Designing an antibody Fv against a Lactobacillales phosphoenolpyruvate--glycerone phosphotransferase

This site on phosphoenolpyruvate--glycerone phosphotransferase from Lactobacillales poses a problem of mixed chemistry. Its helices and loops place leucines, a valine and a phenylalanine among aspartates and other polar groups, so a binder must cover greasy surface without stripping water from polar atoms it cannot pair with. Nothing here has been assayed: all structures and effects on binding are computed predictions.

Target sequence: MSNLLILVSHSPQITEGLKELLETMVPDDNNRFEVIAAGGTDDGEIGTSVNRILDPILANPDKEIFIFTDMGSAVLSAETALDFLDDDAKSHTHLVKGPLVEGAYVGAVQSTIDRTPEELLQAVKKQS

Starting Fv: VH: QVQLQESGPGLVKPSQTLSLTCSFSGFSLSELESAVGWIRQPSGKGLEWLAYIDWEGKTYYNPSLKSRLTISKDTSKNQVSLKITSVTAADTAVYFCARARLLIIQYWGQGTLVTVSS VL: DIQMTQSTSSLSASVGDRVTITCRASQRIEHYVAWYQQKPGKAVKLLIYYMYQKQSGVPSRFSGSGSGTDYTLTISSLQQEDFATYFCQQIYSPPWTFGQGTKLEIK

Computed backbone of the complex, before any changes:
Amino acid sequence: MSNLLILVSHSPQITEGLKELLETMVPDDNNRFEVIAAGGTDDGEIGTSVNRILDPILANPDKEIFIFTDMGSAVLSAETALDFLDDDAKSHTHLVKGPLVEGAYVGAVQSTIDRTPEELLQAVKKQS
Amino acid sequence: QVQLQESGPGLVKPSQTLSLTCSFSGFSLSELESAVGWIRQPSGKGLEWLAYIDWEGKTYYNPSLKSRLTISKDTSKNQVSLKITSVTAADTAVYFCARARLLIIQYWGQGTLVTVSS
Amino acid sequence: DIQMTQSTSSLSASVGDRVTITCRASQRIEHYVAWYQQKPGKAVKLLIYYMYQKQSGVPSRFSGSGSGTDYTLTISSLQQEDFATYFCQQIYSPPWTFGQGTKLEIK
């Protein structure tokens, strides 16, 4: 099962830039992870969108999903998205604590090796 | 627990203004992505969305009735009101208050019948 | 405006039957569909949202699915309390329109 890494920030450019960084710096020959840049509003402006977080989760019911956030109101949007998941979807969706850039990098690296969701979350926690 | 209760006049004469009030409890309209609004159902017919007011105070109206509708809120009373001007017999319906989040209507009131008749 | 079409206005079935109710959108609306149950004299209940997400407290026999612009609500083993009118709604683009309803009657 491949992992889905969802990046949330008030800036769409921060999440797009981080996506590019992860895809370039973390070799993924076996397609073990996919990155979604979910920053900004639906219109691509500064802010957040619960739907930009929720839509990729609902489109990928067969993946383990990890959400990385940068600021307090981005965390609120991610938590709101989790509130709309049924028990099955929620069981494989994880809101990751820690800094966005460092956390997502560790999450991508951990996705390329055999890790349980708990092991991945612990690796991110150790880095912060 | 979430509750919504509609109140309205029951009977309204043609060309008058129909006023409806929804009193609610168990949630705050200021919750992220919340909206409160109105759905109606003419007898034996389907459901028609009329209006929402959202957590930021932004209003949304069905274009089919747009110039006739006004939705407003009173946050101190936990109330949302709808006015429909220049009513006709076609406005006879059961009117439901609805609480939505991310546009998903999670809670509906019991509905109140409004009849437009001379 | 996006039309939601429930081509079957009335459907008869027996307790224990598997029942499907269909809804077609006039354009692609992705997963932005909700399903509601309306019984005479009762408040309308949300059953399914975002095409397949089940509202808390909804029995496990209810499920939703979709492909392209076609959406279905399935009741896997019909119970006496399930006779009602069922509505789909698109929540993709305003005005947020409902299907005409499908009345499920028990034989």

Residues are numbered sequentially along each chain, and antibody residues are marked heavy or light. Each design is made from, and compared with, the best one so far, called the template.

At the start, heavy Arg101, Leu102 and Ile104 and light Tyr49 gather around target Phe84, while heavy Leu32 rests on target Leu76 and Thr80. Light Tyr50, Tyr52 and Gln53 cover target Leu58, and light His31 and Tyr32 hydrogen-bond to target Asp55.

The first design changes heavy leucine 32 to glutamate, light tyrosine 52 to methionine and light glutamine 53 to methionine, and is predicted to be strongly deleterious. No reliable binding mode emerges. A charge replaces a hydrophobic contact, and the methionines give up hydrogen bonds to the backbone of target Leu58 and Asp86. Any of these could be responsible.

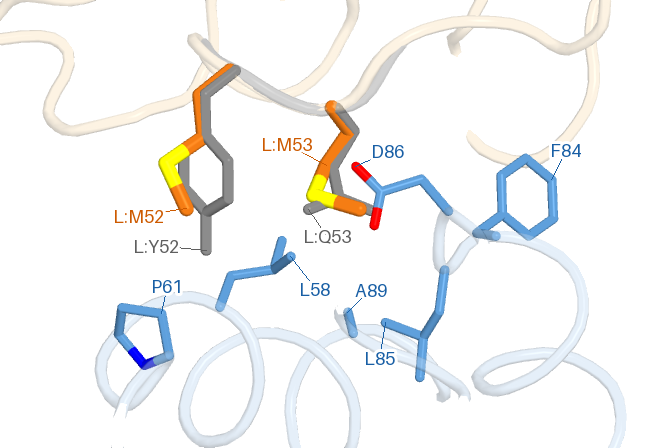
Light tyrosine 52 and glutamine 53 to methionine, overlaid on the template's pose near target Leu58 and Asp86, with old side chains gray, new ones orange and target residues blue. In every panel, a dashed line is a polar contact in that particular model; the description keeps to bonds found in a majority of the models.

Light tyrosine 49 to phenylalanine is also predicted to be strongly deleterious. This framework tyrosine lies against target Phe84 and hydrogen-bonds to its backbone, and the mutant cannot be placed with confidence. Only the hydroxyl is removed, which suggests that its bond helps anchor the Fv.

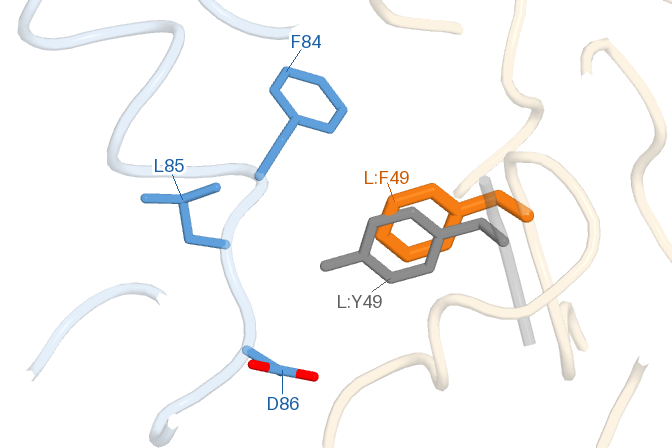
Light tyrosine 49 to phenylalanine, beside target Phe84, Leu85 and Asp86.

For heavy arginine 101 to asparagine, the prediction is strongly deleterious. Arginine leans on target Phe84, whereas with asparagine the docking becomes uncertain. A short polar amide probably cannot replace the long hydrocarbon stretch of arginine against an aromatic ring.

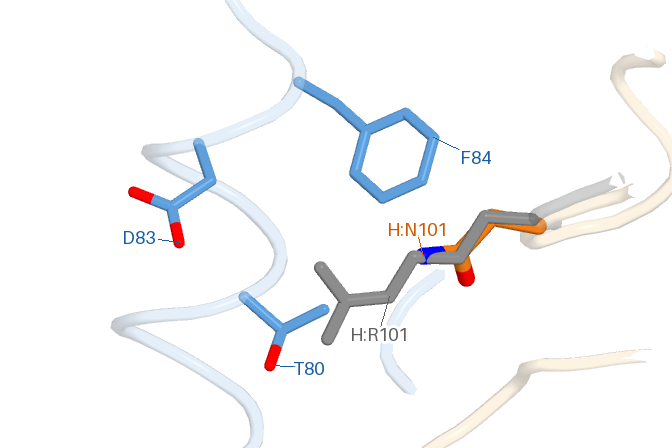
Heavy arginine 101 to asparagine, with target Thr80, Asp83 and Phe84.

Changing light tyrosine 52 to aspartate has a strongly deleterious predicted effect. The tyrosine both covers target Leu58 and bonds to its backbone, and no dependable complex is found without it. Aspartate is likely too short and too polar to do either job.

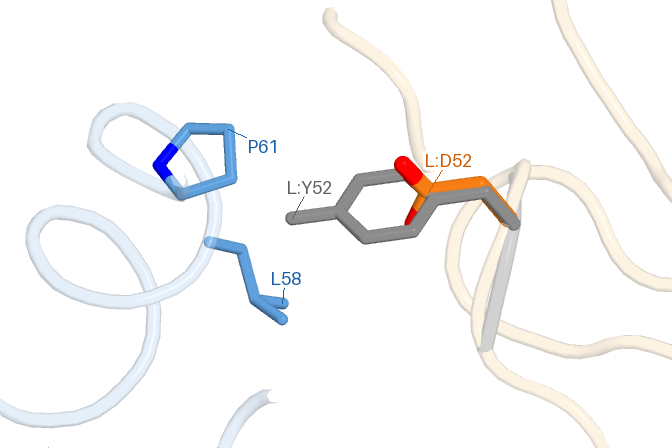
Light tyrosine 52 to aspartate, overlaid on the template's pose by target Leu58 and Pro61.

Heavy isoleucine 104 to valine is predicted to be beneficial, and this design becomes the template. Valine, one carbon smaller, still touches target Phe84. Light Tyr50 trades target Leu54 for Phe84, heavy Glu33 reaches target Val50, and heavy Arg101 now only grazes Phe84. The smaller residue may let the surfaces settle together differently.

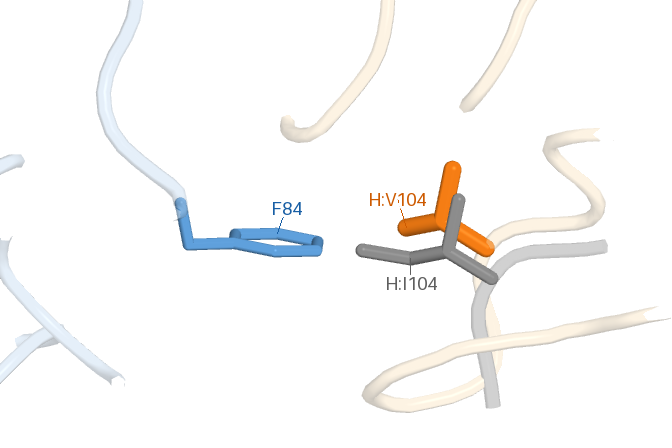
Heavy isoleucine 104 to valine, next to target Phe84.

The next design combines heavy arginine 101 to methionine, heavy leucine 103 to asparagine and light tryptophan 96 to tyrosine. It is predicted to be beneficial, and all three mutations enter the template. Methionine restores packing against target Phe84, and heavy Leu32 adds a contact with target Val50. The other two positions make no lasting target contact before or after. A flexible, uncharged chain beside the ring is a plausible explanation, but no single mutation can be credited.

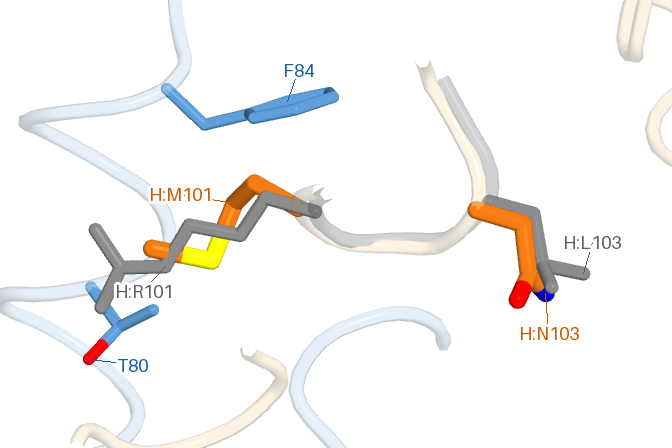
Heavy arginine 101 to methionine and leucine 103 to asparagine, with target Thr80 and Phe84.

Together, heavy methionine 101 to isoleucine, light tyrosine 49 to phenylalanine and light glutamine 53 to glutamate are predicted to be strongly deleterious. The Fv has no well-defined placement. It loses the light Tyr49 hydroxyl, which in the template bonds to the backbone of target Phe84 and Asp86, and that mutation was damaging alone. An acid beside target Asp86 and a branched residue beside Phe84 may add to the cost.

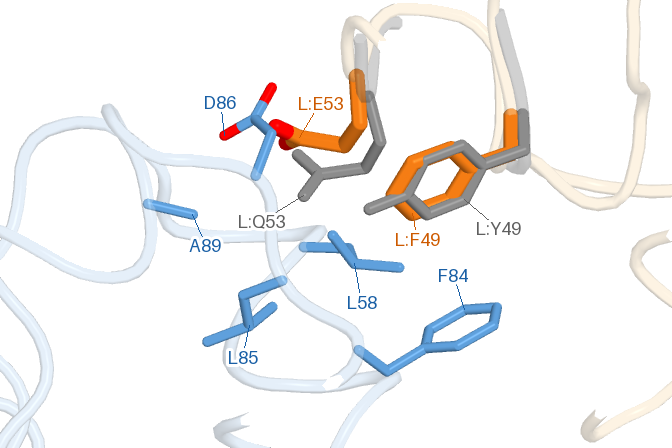
Light glutamine 53 to glutamate and tyrosine 49 to phenylalanine, overlaid on the template's pose near target Leu58, Phe84 and Asp86.

Light tyrosine 32 to glycine is predicted to be neutral, so the template stays. Hydrogen bonds to target Asp55 vanish from both this position and light His31, as does the bond from light Tyr50 to target Asn51. New packing, of light His31 on target Ala59 and light Tyr50 on target Leu54, may compensate. The lost bonds may also be worth little against competing water.

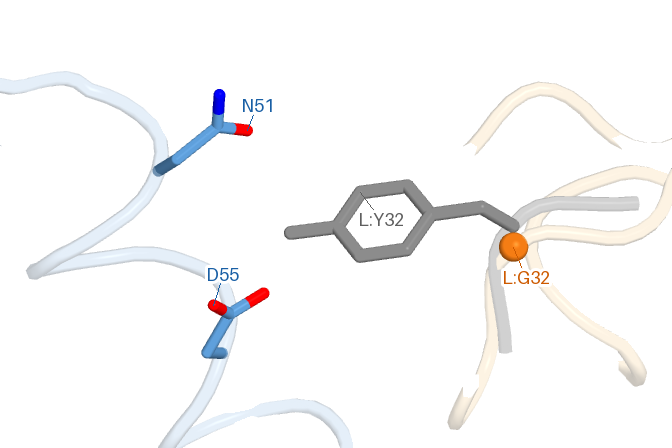
Light tyrosine 32 to glycine, facing target Asn51 and Asp55.

A design with heavy lysine 58 to asparagine, light histidine 31 to tyrosine and light lysine 54 to arginine is predicted to be deleterious. Light Tyr31 touches target Leu58 and Ala59 but lacks the histidine's bond to Asp55. Heavy position 58 still has no steady contact, and light position 54 keeps its main-chain bond to target Asp86. The contacts point toward light position 31, though its effect is not isolated.

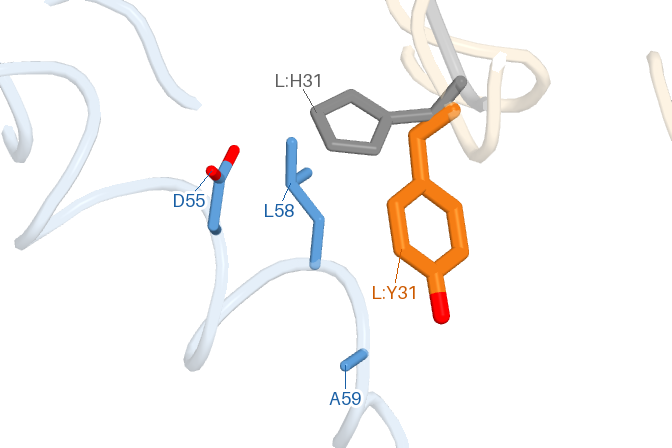
Light histidine 31 to tyrosine, with target Asp55, Leu58 and Ala59.

Shortening heavy leucine 102 to valine is predicted to be deleterious. Leucine spans target Val50 and Phe84, while valine merely brushes Val50, Asn51 and Leu54. Heavy Leu32 also loses target Thr80. Bridging the two hydrophobic target residues appears to need leucine's reach.

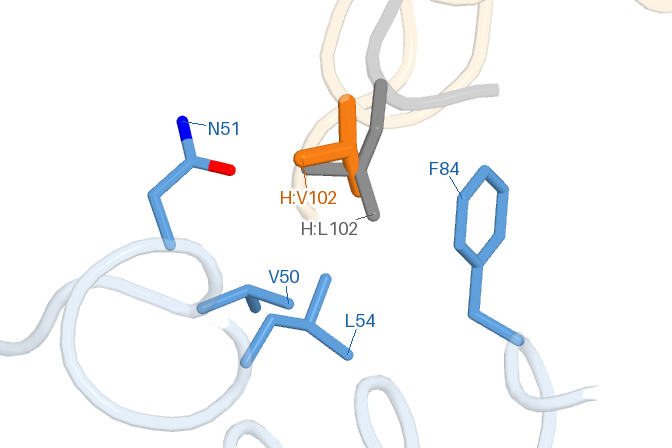
Heavy leucine 102 to valine, among target Val50, Asn51, Leu54 and Phe84.

With light lysine 54 to tyrosine, the predicted effect is deleterious. The main-chain bond to target Asp86 survives, but light His31 and Tyr52 stop packing against target Leu58, and light His31 against Asp55. The large ring may shift neighboring loops, although the local contact does not show how.

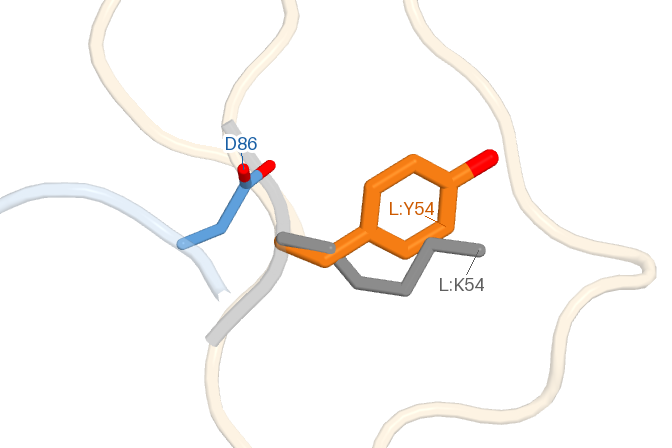
Light lysine 54 to tyrosine, beside target Asp86.

Light lysine 54 to histidine is predicted to be neutral and is not carried forward. Histidine retains the main-chain bond and also rests against target Asp86, a contact that brings no evident gain.

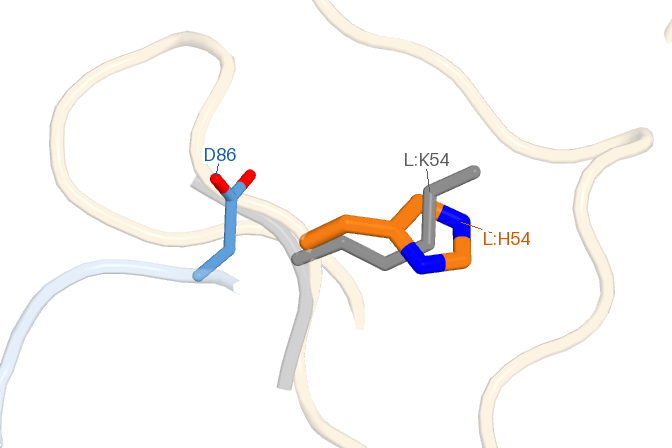
Light lysine 54 to histidine, near target Asp86.

Mutating light lysine 54 to valine likewise gives a neutral prediction, leaving the template as it is. The bond to target Asp86 persists, as expected for one made by the antibody's backbone. Lysine's charge therefore seems dispensable.

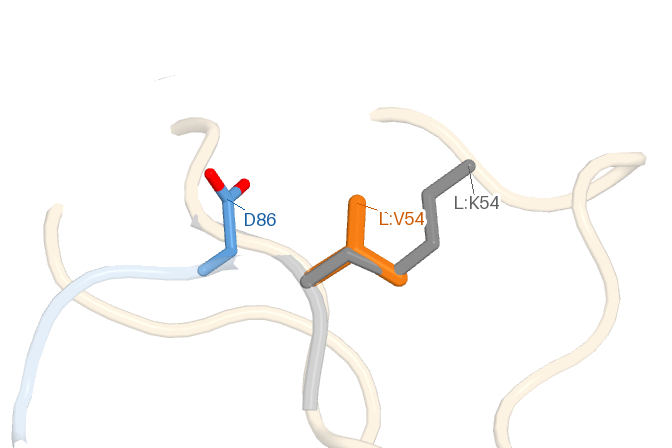
Light lysine 54 to valine, with target Asp86.

Light tyrosine 32 to arginine is predicted to be beneficial and joins the template. The hydrogen bond to target Asp55 becomes a salt bridge, while light His31 lets go of Asp55 and heavy Leu32 loses target Val50. Charge pairing probably outweighs those losses. This fits the glycine result, in which the tyrosine seemed to contribute little.

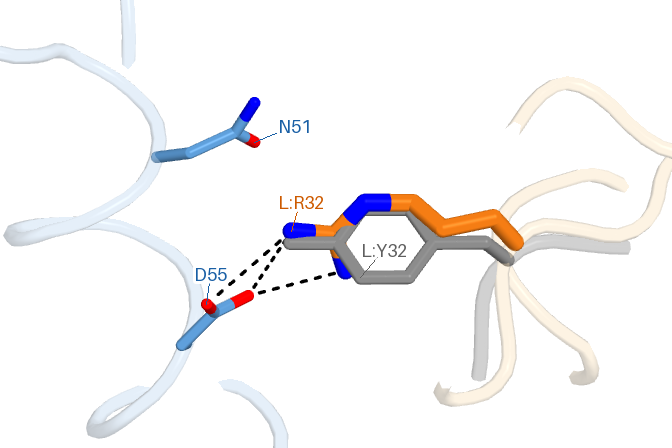
Light tyrosine 32 to arginine, facing target Asn51 and Asp55.

Reverting heavy methionine 101 to arginine, heavy valine 104 to isoleucine and light arginine 32 to tyrosine is predicted to be strongly deleterious. Both heavy residues still touch target Phe84, and heavy Arg101 even forms a salt bridge with target Asp83. However, target Asp55 returns to hydrogen bonds with light Tyr32 and His31, light Tyr49 loses its bond to the target Asp86 backbone, and light Tyr50 moves from target Phe84 to Leu54. The new salt bridge apparently cannot offset the combined changes.

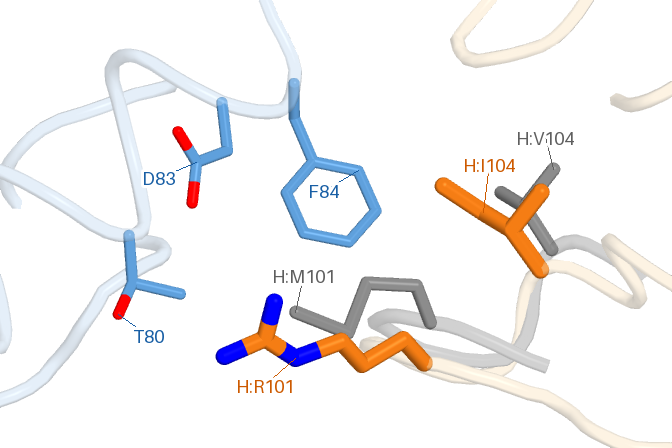
Heavy methionine 101 to arginine and valine 104 to isoleucine, with target Thr80, Asp83 and Phe84.

The best design overall carries heavy Met101, Asn103 and Val104 with light Arg32 and Tyr96. Its interface is modelled with confidence, and its mutations together are predicted to be strongly beneficial relative to the start.

Final Fv: VH: QVQLQESGPGLVKPSQTLSLTCSFSGFSLSELESAVGWIRQPSGKGLEWLAYIDWEGKTYYNPSLKSRLTISKDTSKNQVSLKITSVTAADTAVYFCARAMLNVIQYWGQGTLVTVSS VL: DIQMTQSTSSLSASVGDRVTITCRASQRIEHRVAWYQQKPGKAVKLLIYYMYQKQSGVPSRFSGSGSGTDYTLTISSLQQEDFATYFCQQIYSPPYTFGQGTKLEIK

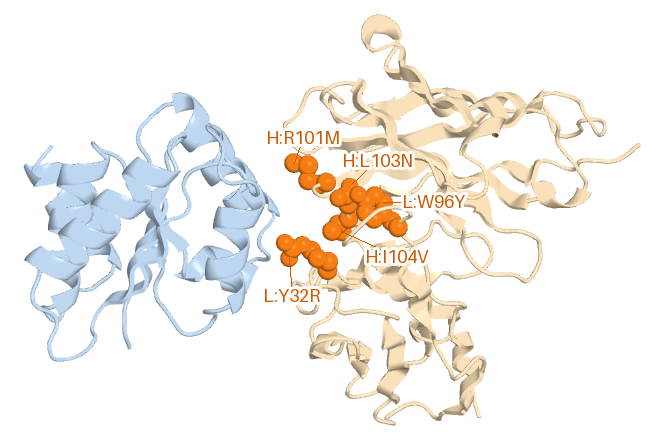
The final complex, with the target pale blue, the Fv pale orange and side chains that differ from the start as orange spheres.

The predictions favor a hydrophobic collar around target Phe84, with side chains sized to fit: valine at heavy 104, the longer leucine at heavy 102, and probably a long, flexible residue such as methionine at heavy 101. Heavy Leu32 and Glu33 extend the contact over target Leu76, Thr80 and Val50. On the light chain, they favor residues that both pack and hydrogen-bond, most clearly Tyr49 and Tyr52, with Tyr50 and Gln53 in similar roles, and an arginine at position 32 to pair with target Asp55.

Light position 54 binds through its backbone and accepts lysine, histidine or valine, but tyrosine is disfavored. The predictions also argue against removing the light Tyr49 hydroxyl, shortening heavy Leu102, or placing short polar residues at heavy 101 or light 52, where they face target Phe84 and Leu58.